# A helical minibinder against a LytTR family regulator

A single tryptophan occurs in the target sequence, which comes from a LytTR family transcriptional regulator of Emticicia. It lies on a β-strand, and its indole ring offers both a broad nonpolar face and an NH group that can donate a hydrogen bond. The binder was a helical protein of 94 residues.

Target sequence: MNSIDFELQKVKATFSHSDYAEDHLQIKVFYLDRWIKIPMEKIVRLEGDCNYTYIYTQNREYLAARTLKDFEKMFGEELFLRIHKSHLVNMMFVKGVEVAKNAGEIKIEGGRHIGVSRRRLKEVINKLAYFHSA

Starting binder: MSKKEIRKIIKKLAKKVIKGIKKLLKKPEFEPFKKDLKESIKYLKEVLKMGVDSEIALNILSNAIEALESDDIYKQKVVLIIMKYLKKEIKKSQ

Structure prediction before any mutation:
Amino acid sequence: MNSIDFELQKVKATFSHSDYAEDHLQIKVFYLDRWIKIPMEKIVRLEGDCNYTYIYTQNREYLAARTLKDFEKMFGEELFLRIHKSHLVNMMFVKGVEVAKNAGEIKIEGGRHIGVSRRRLKEVINKLAYFHSA
Amino acid sequence: MSKKEIRKIIKKLAKKVIKGIKKLLKKPEFEPFKKDLKESIKYLKEVLKMGVDSEIALNILSNAIEALESDDIYKQKVVLIIMKYLKKEIKKSQ
């Protein structure tokens, strides 16, 4: 195998490796009667309820027997932002933030407003500004 | 598969799920879910009396057994979600 064939094979293997590599973070949930994989980028927001978490996509909600903190650790901080003890939001779907008298709300695609914890408000505003700045 | 065969299999699987959930009740990781697990056992005992013949319910119970037999504690926790869907399916099919 010459050097050109080696480089082409290397590139081809990279593109076809996605079937066996963990190149996209996905979560596995049970829905109706089967397991479903949901890509992280399709999740709009997560809402904690005790030891369960609701997972909202643009189409429907799912339920997981995992805490919101577990998802926060799993997802990291590049795409998702903890705005409240019960809310983790995908910054891709945030349309804006409104602030009045130390109270803040974010606006999500689809028109929903979610309150931001007072302790988190400054950090949330800063991270949203960085994320949405080109 | 006949409805009679489905009823037999559902009974067998429900008994197996009850045994598996009882084992989870002994694990510290499941203490926060203790009420939900006990409620699930109670419901499954009712299922044994109902004569359920839903092929979808059979599939749900099969997935519950797979989750219970896993080495992965997070997969075992999915049984809590699976039981919620079992209830919805059986209510719909009655």

The effect of every mutation was inferred from computer predictions, so neither the structures nor the outcomes were measured. Each variant was made by mutating the best binder so far, called the reference, and was compared with it. The first reference was the starting design, which the model could not place on the target with confidence.

## The middle of helix 4

The first variant changed valine 78 to aspartate, and predicted binding was weaker. A small nonpolar side chain on the binder's fourth helix became a carboxylate, which is costly to remove from water unless it finds a polar partner. That cost may have mattered, but neither design had a dependable placement from which to read contacts.

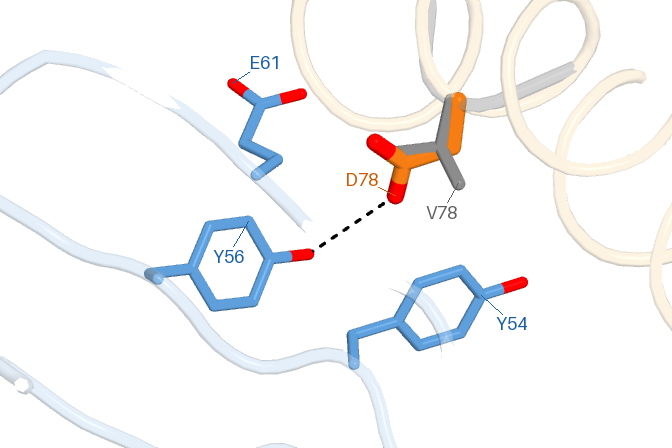
Valine 78 to aspartate, with the old binder laid onto the new pose, the old side chain in gray, the new one in orange, and target Tyr54, Tyr56 and Glu61 in blue. Only one of the repeated predictions is pictured each time, with dashes for its possible hydrogen bonds; a bond that most other predictions lack is treated as absent in the text.

Changing isoleucine 81 to valine, about one turn along the same helix, left predicted binding much the same. The side chain lost one carbon and stayed branched and nonpolar. The binder's position remained uncertain, and the mutation was not kept.

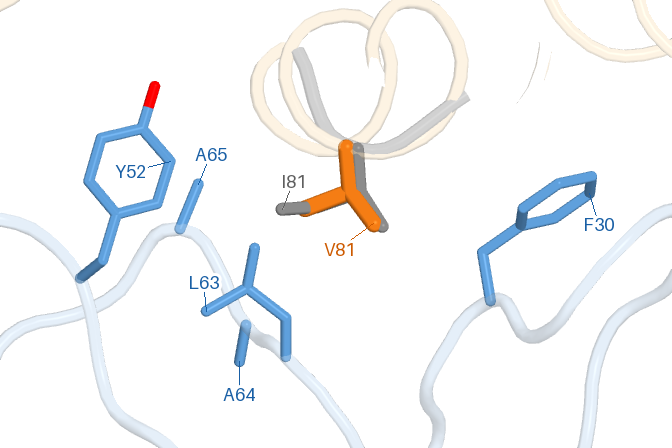
Isoleucine 81 to valine, with target Phe30, Tyr52, Leu63 and Ala64.

With isoleucine 81 to leucine, the design was predicted to bind worse. Leucine has the same volume but branches farther from the backbone. Shape may therefore have played a part, although there was no reliable interface to confirm it.

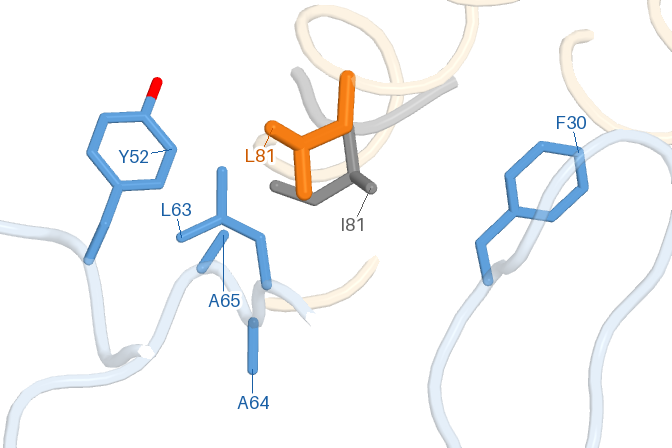
Isoleucine 81 to leucine, with target Phe30, Tyr52, Leu63 and Ala64.

Combining valine 78 to aspartate with isoleucine 81 to valine gave a predicted loss. The complex was again poorly defined, but the result agreed with the single mutations, in which the aspartate had been unfavorable and the valine neutral.

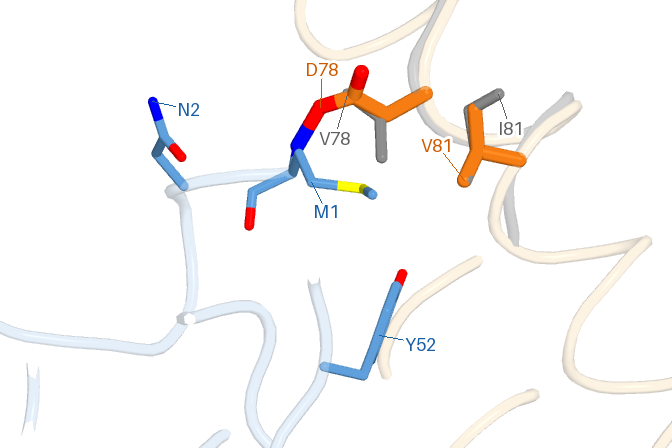
Valine 78 to aspartate and isoleucine 81 to valine, with the old binder laid onto the new pose and target Met1, Asn2 and Tyr52 drawn.

## Across helices 2, 3 and 4

A variant carrying asparagine 63 to tyrosine and tyrosine 85 to glutamine was less likely to bind, by the model. It added an aromatic ring to helix 3 and removed one from helix 4. Without a settled complex or either mutation alone, the loss could not be assigned to one position.

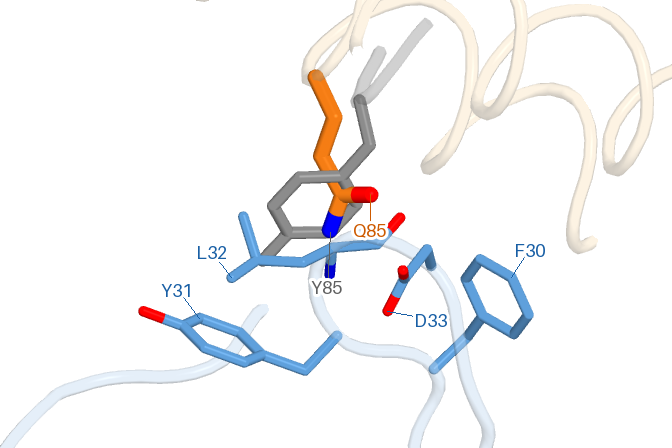
Tyrosine 85 to glutamine, with target Phe30, Tyr31, Leu32 and Asp33.

On helix 2, aspartate 36 to leucine weakened predicted binding. The mutation replaced a charged hydrogen-bond acceptor with a hydrocarbon, and the added nonpolar surface did not settle the binder on the target. The starting design remained the reference.

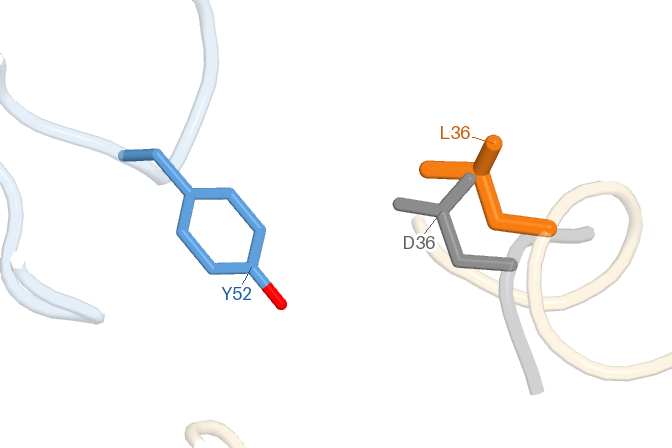
Aspartate 36 to leucine, with target Tyr52.

Changing lysine 75 to methionine, on helix 4, produced a large predicted gain. The model now placed the binder with confidence, with its Met75 lying against Lys28 and Trp35 on the target's strands. A lysine in that spot would have brought its positive charge close to that of target Lys28. Methionine probably relieved this repulsion while supplying a flexible, nonpolar chain suited to the indole ring. This variant became the reference.

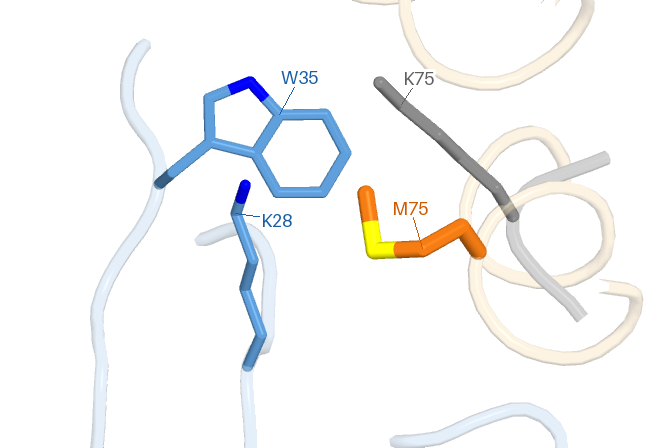
Lysine 75 to methionine, with target Lys28 and Trp35.

## Around the target's Phe30 and Trp35

Asparagine 63 to arginine, together with isoleucine 81 to valine, made predicted binding far weaker. In the reference, binder Asn63 rested against target Phe30 and Trp35 and formed a hydrogen bond to the tryptophan, while binder Ile81 met target Tyr52, Leu63 and Ala64. The variant could no longer be placed reliably. Arginine was the likelier cause, since it is much longer than asparagine and its side chain cannot accept a hydrogen bond, but it was not tested alone.

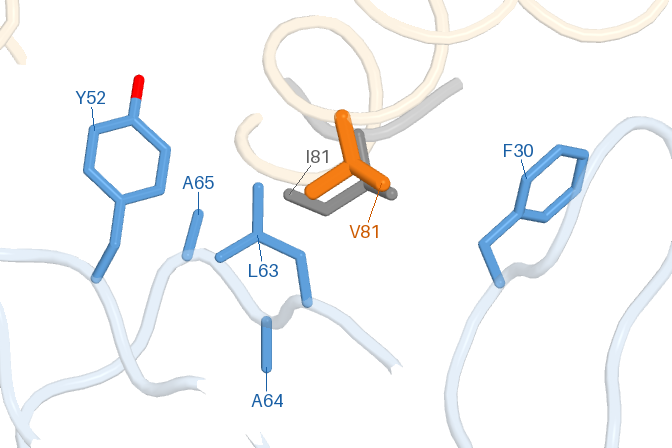
Isoleucine 81 to valine, with target Tyr52, Leu63, Ala64 and Ala65.

Predicted binding was essentially unchanged by isoleucine 60 to valine, on helix 3. Both side chains lay against Asp33 in a target loop, so that contact apparently did not need the extra carbon. The reference kept its isoleucine.

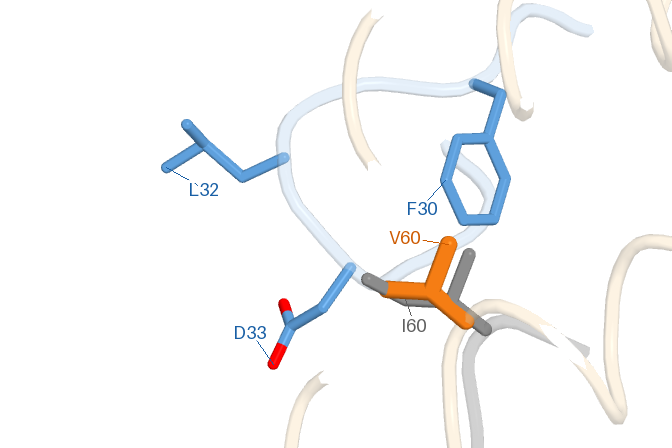
Isoleucine 60 to valine, with target Phe30, Leu32 and Asp33.

Isoleucine 82 to glutamate brought a large predicted loss. From helix 4, the isoleucine had nestled against target Phe30 and Trp35, and with glutamate the complex became uncertain. Aromatic rings offer a carboxylate little in return for the water it gives up, which was a plausible reason for the result.

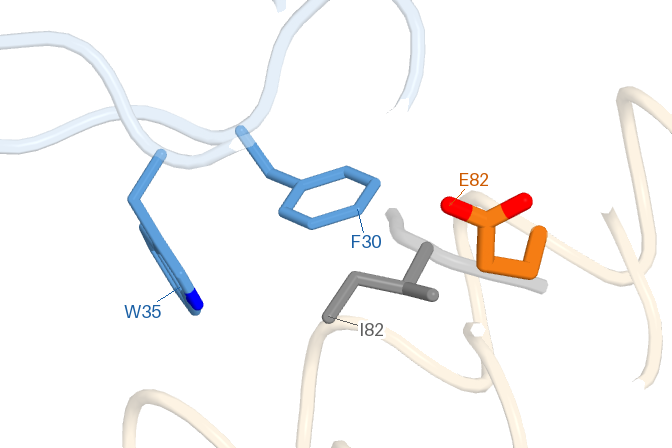
Isoleucine 82 to glutamate, with target Phe30 and Trp35.

The variant with proline 32 to serine and lysine 77 to tryptophan was predicted to bind far worse. Pro32, in a binder loop, had contacted target Asn51, whereas Lys77 on helix 4 had only grazed target Ala65. No dependable placement remained. Serine could have loosened the loop, or the bulky tryptophan could have crowded the interface, and the pairing left both explanations open.

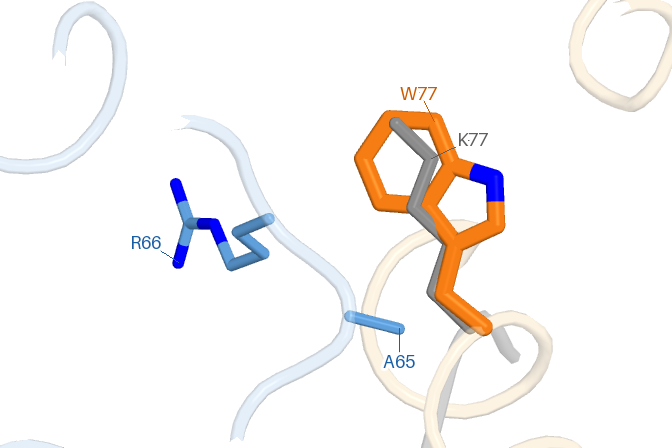
Lysine 77 to tryptophan, with target Ala65 and Arg66.

Pairing isoleucine 56 to asparagine with valine 78 to asparagine made predicted binding stronger. On helix 3, Ile56 had leaned on target Asp33, which Asn56 scarcely reached. On helix 4, Asn78 lay against target Trp35 as the valine had. Elsewhere, binder Glu66 gained a hydrogen bond to that tryptophan. A small adjustment of the interface may have helped, but the contacts at the mutated positions did not explain the gain, and neither mutation could be credited alone. Both were carried into the new reference, alongside Met75.

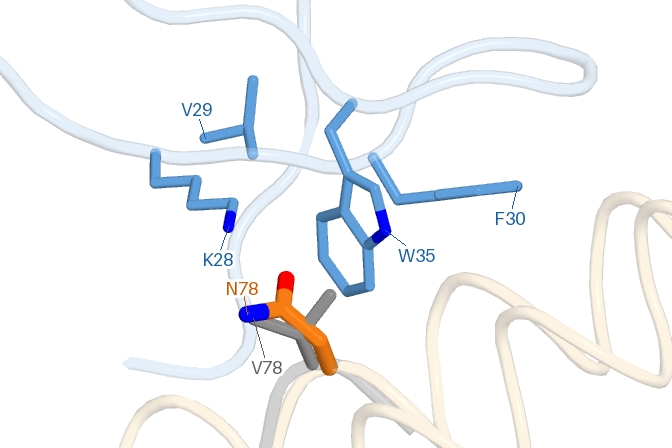
Valine 78 to asparagine, with target Lys28, Val29, Phe30 and Trp35.

With isoleucine 82 to histidine, the design was far less likely to bind, by the model. The isoleucine's fit against target Phe30 and Trp35 gave way to an ill-defined complex. Histidine is often uncharged, so this result suggested that the difficulty with glutamate went beyond negative charge, to polarity or the loss of a branched hydrocarbon shape.

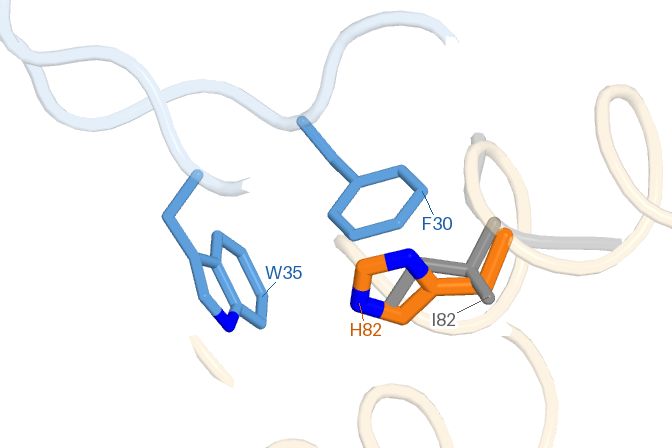
Isoleucine 82 to histidine, with the variant laid onto the earlier design's pose beside target Phe30 and Trp35.

## At the target's Arg66 and Tyr52

Tyrosine 74 to alanine, on helix 4, gave a predicted loss. The tyrosine had lain against Arg66 in a target loop, and alanine made only a glancing contact there. Binder Ile81 also lost a contact with target Phe30. An aromatic ring is a good partner for arginine's long chain and flat charged group, and here it may also have helped to seat the helix.

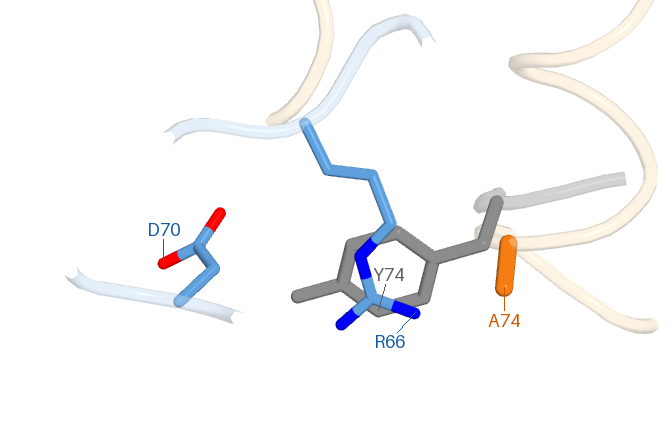
Tyrosine 74 to alanine, with target Arg66 and Asp70.

Changing aspartate 36 to threonine made little difference to predicted binding. The aspartate had formed a hydrogen bond to target Tyr52, which the threonine merely brushed. Meanwhile, binder Glu66 gained packing against target Trp35. Either the hydrogen bond contributed little or the new contact offset its loss. Asp36 stayed in the reference.

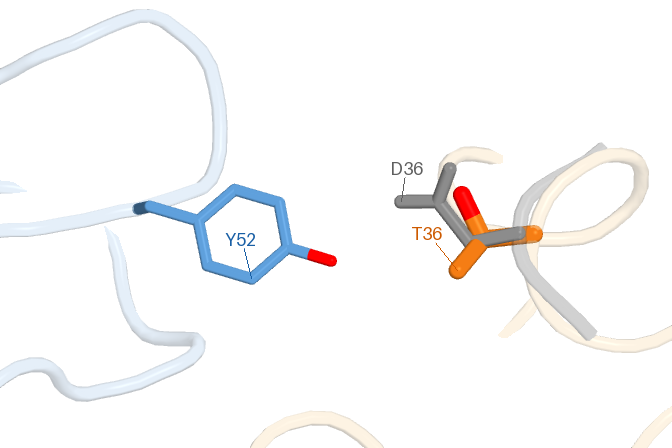
Aspartate 36 to threonine, with target Tyr52.

## Where helix 4 met the target's strands

When the mutation was isoleucine 82 to lysine, predicted binding was far weaker. The model no longer found a reliable arrangement to replace the one with isoleucine against target Phe30 and Trp35. An acid, a polar ring and a base had now fared alike, which implied that this aromatic patch favored a nonpolar partner.

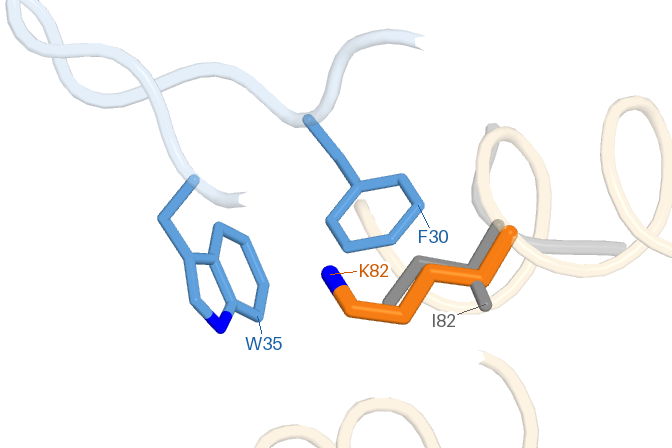
Isoleucine 82 to lysine, with the variant laid onto the earlier design's pose beside target Phe30 and Trp35.

The variant with asparagine 78 to aspartate was predicted to bind better, and it became the reference. Asp78 kept the contact with target Trp35 and added a hydrogen bond to the backbone of target Ala65, where an NH group would suit a carboxylate. That bond may have outweighed the losses elsewhere: binder Pro32 left target Asn51, and at target Trp35 the binder gave up the packing of Asn63 and the hydrogen bond from Glu66.

The same aspartate had been unfavorable in the starting design, both alone and with Val81. The binder now also carried Met75 and Asn56, and one reading was that the carboxylate repaid its cost only when the rest of the interface held it beside a hydrogen-bond donor.

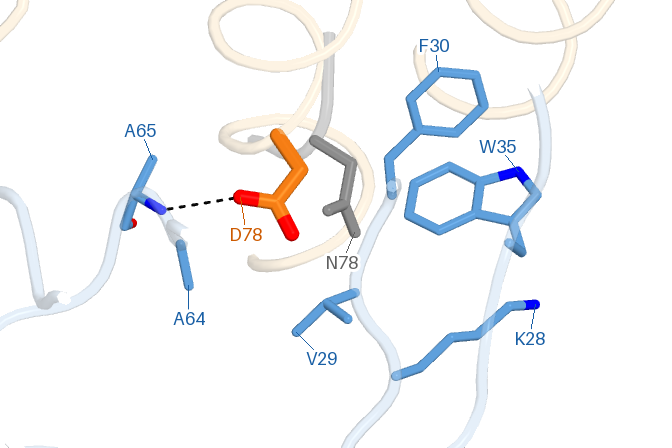
Asparagine 78 to aspartate, with target Lys28, Phe30, Trp35, Ala64 and Ala65.

Isoleucine 81 to valine, combined with lysine 84 to methionine, left predicted binding about level with the reference. The shorter Val81 retained target Leu63 and Ala64 but no longer reached target Tyr52. Met84, also on helix 4, rested on target Leu63 as the lysine had, presumably standing in for the hydrocarbon part of that side chain. Neither mutation was kept.

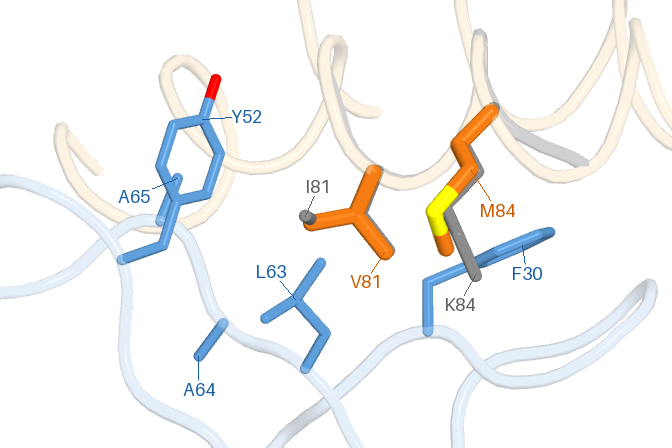
Isoleucine 81 to valine and lysine 84 to methionine, with target Tyr52, Leu63 and Ala64.

## The whole interface

The best design overall differed from the start by isoleucine 56 to asparagine, lysine 75 to methionine and valine 78 to aspartate, the last by way of asparagine. It was predicted to bind far better than the starting design, and its interface was modelled with confidence.

Final binder: MSKKEIRKIIKKLAKKVIKGIKKLLKKPEFEPFKKDLKESIKYLKEVLKMGVDSENALNILSNAIEALESDDIYMQKDVLIIMKYLKKEIKKSQ

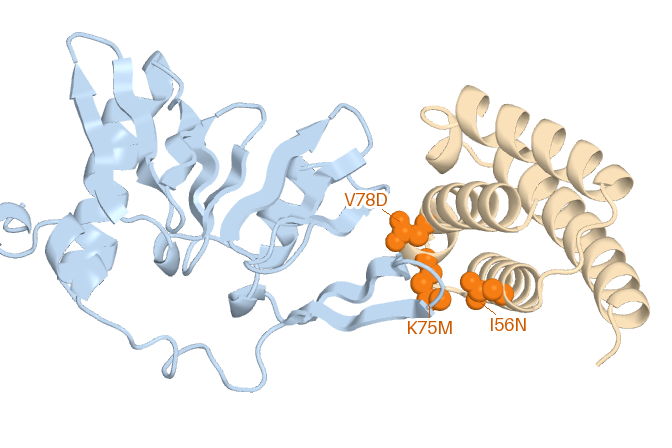
The final complex, with the target in pale blue, the binder in pale orange and the side chains that differ from the start as orange spheres.

The predictions favored a binder that surrounded the target's Trp35 and neighboring Phe30. On helix 4, this meant an uncharged methionine at position 75 beside target Lys28 and Trp35, and a branched nonpolar isoleucine at 82 against both rings. With Met75 and Asn56 present, position 78 favored an aspartate that could reach the backbone of target Ala65. Helix 3 supplied compact side chains, with Ala67 against the tryptophan and Asn63 hydrogen-bonded to it while touching target Phe30.

Around this center, the model preferred tyrosine to alanine at binder position 74, against target Arg66. At 81, facing target Leu63 and Ala64, it accepted either isoleucine or valine. Threonine could replace aspartate at 36, as valine could replace isoleucine at 60. Other contacts were modelled but not tested individually: binder Tyr85 covered target Phe30, Tyr31 and Leu32, binder Phe33 met target Asn51, Tyr52 and Ala65, and binder Asn59 formed a hydrogen bond to the backbone of target Asp33.

The predictions weighed most clearly against lysine at binder position 75 and polar or charged side chains at 82. Arg63 and the pairing of Ser32 with Trp77 also called for caution, though only on the evidence of double mutations. In the poorly placed starting design, leucine at 36 or 81 and the pairing of Tyr63 with Gln85 were disfavored. Overall, the model favored nonpolar cover for the target's aromatic residues, with polar groups among them where a hydrogen-bond partner was held within reach.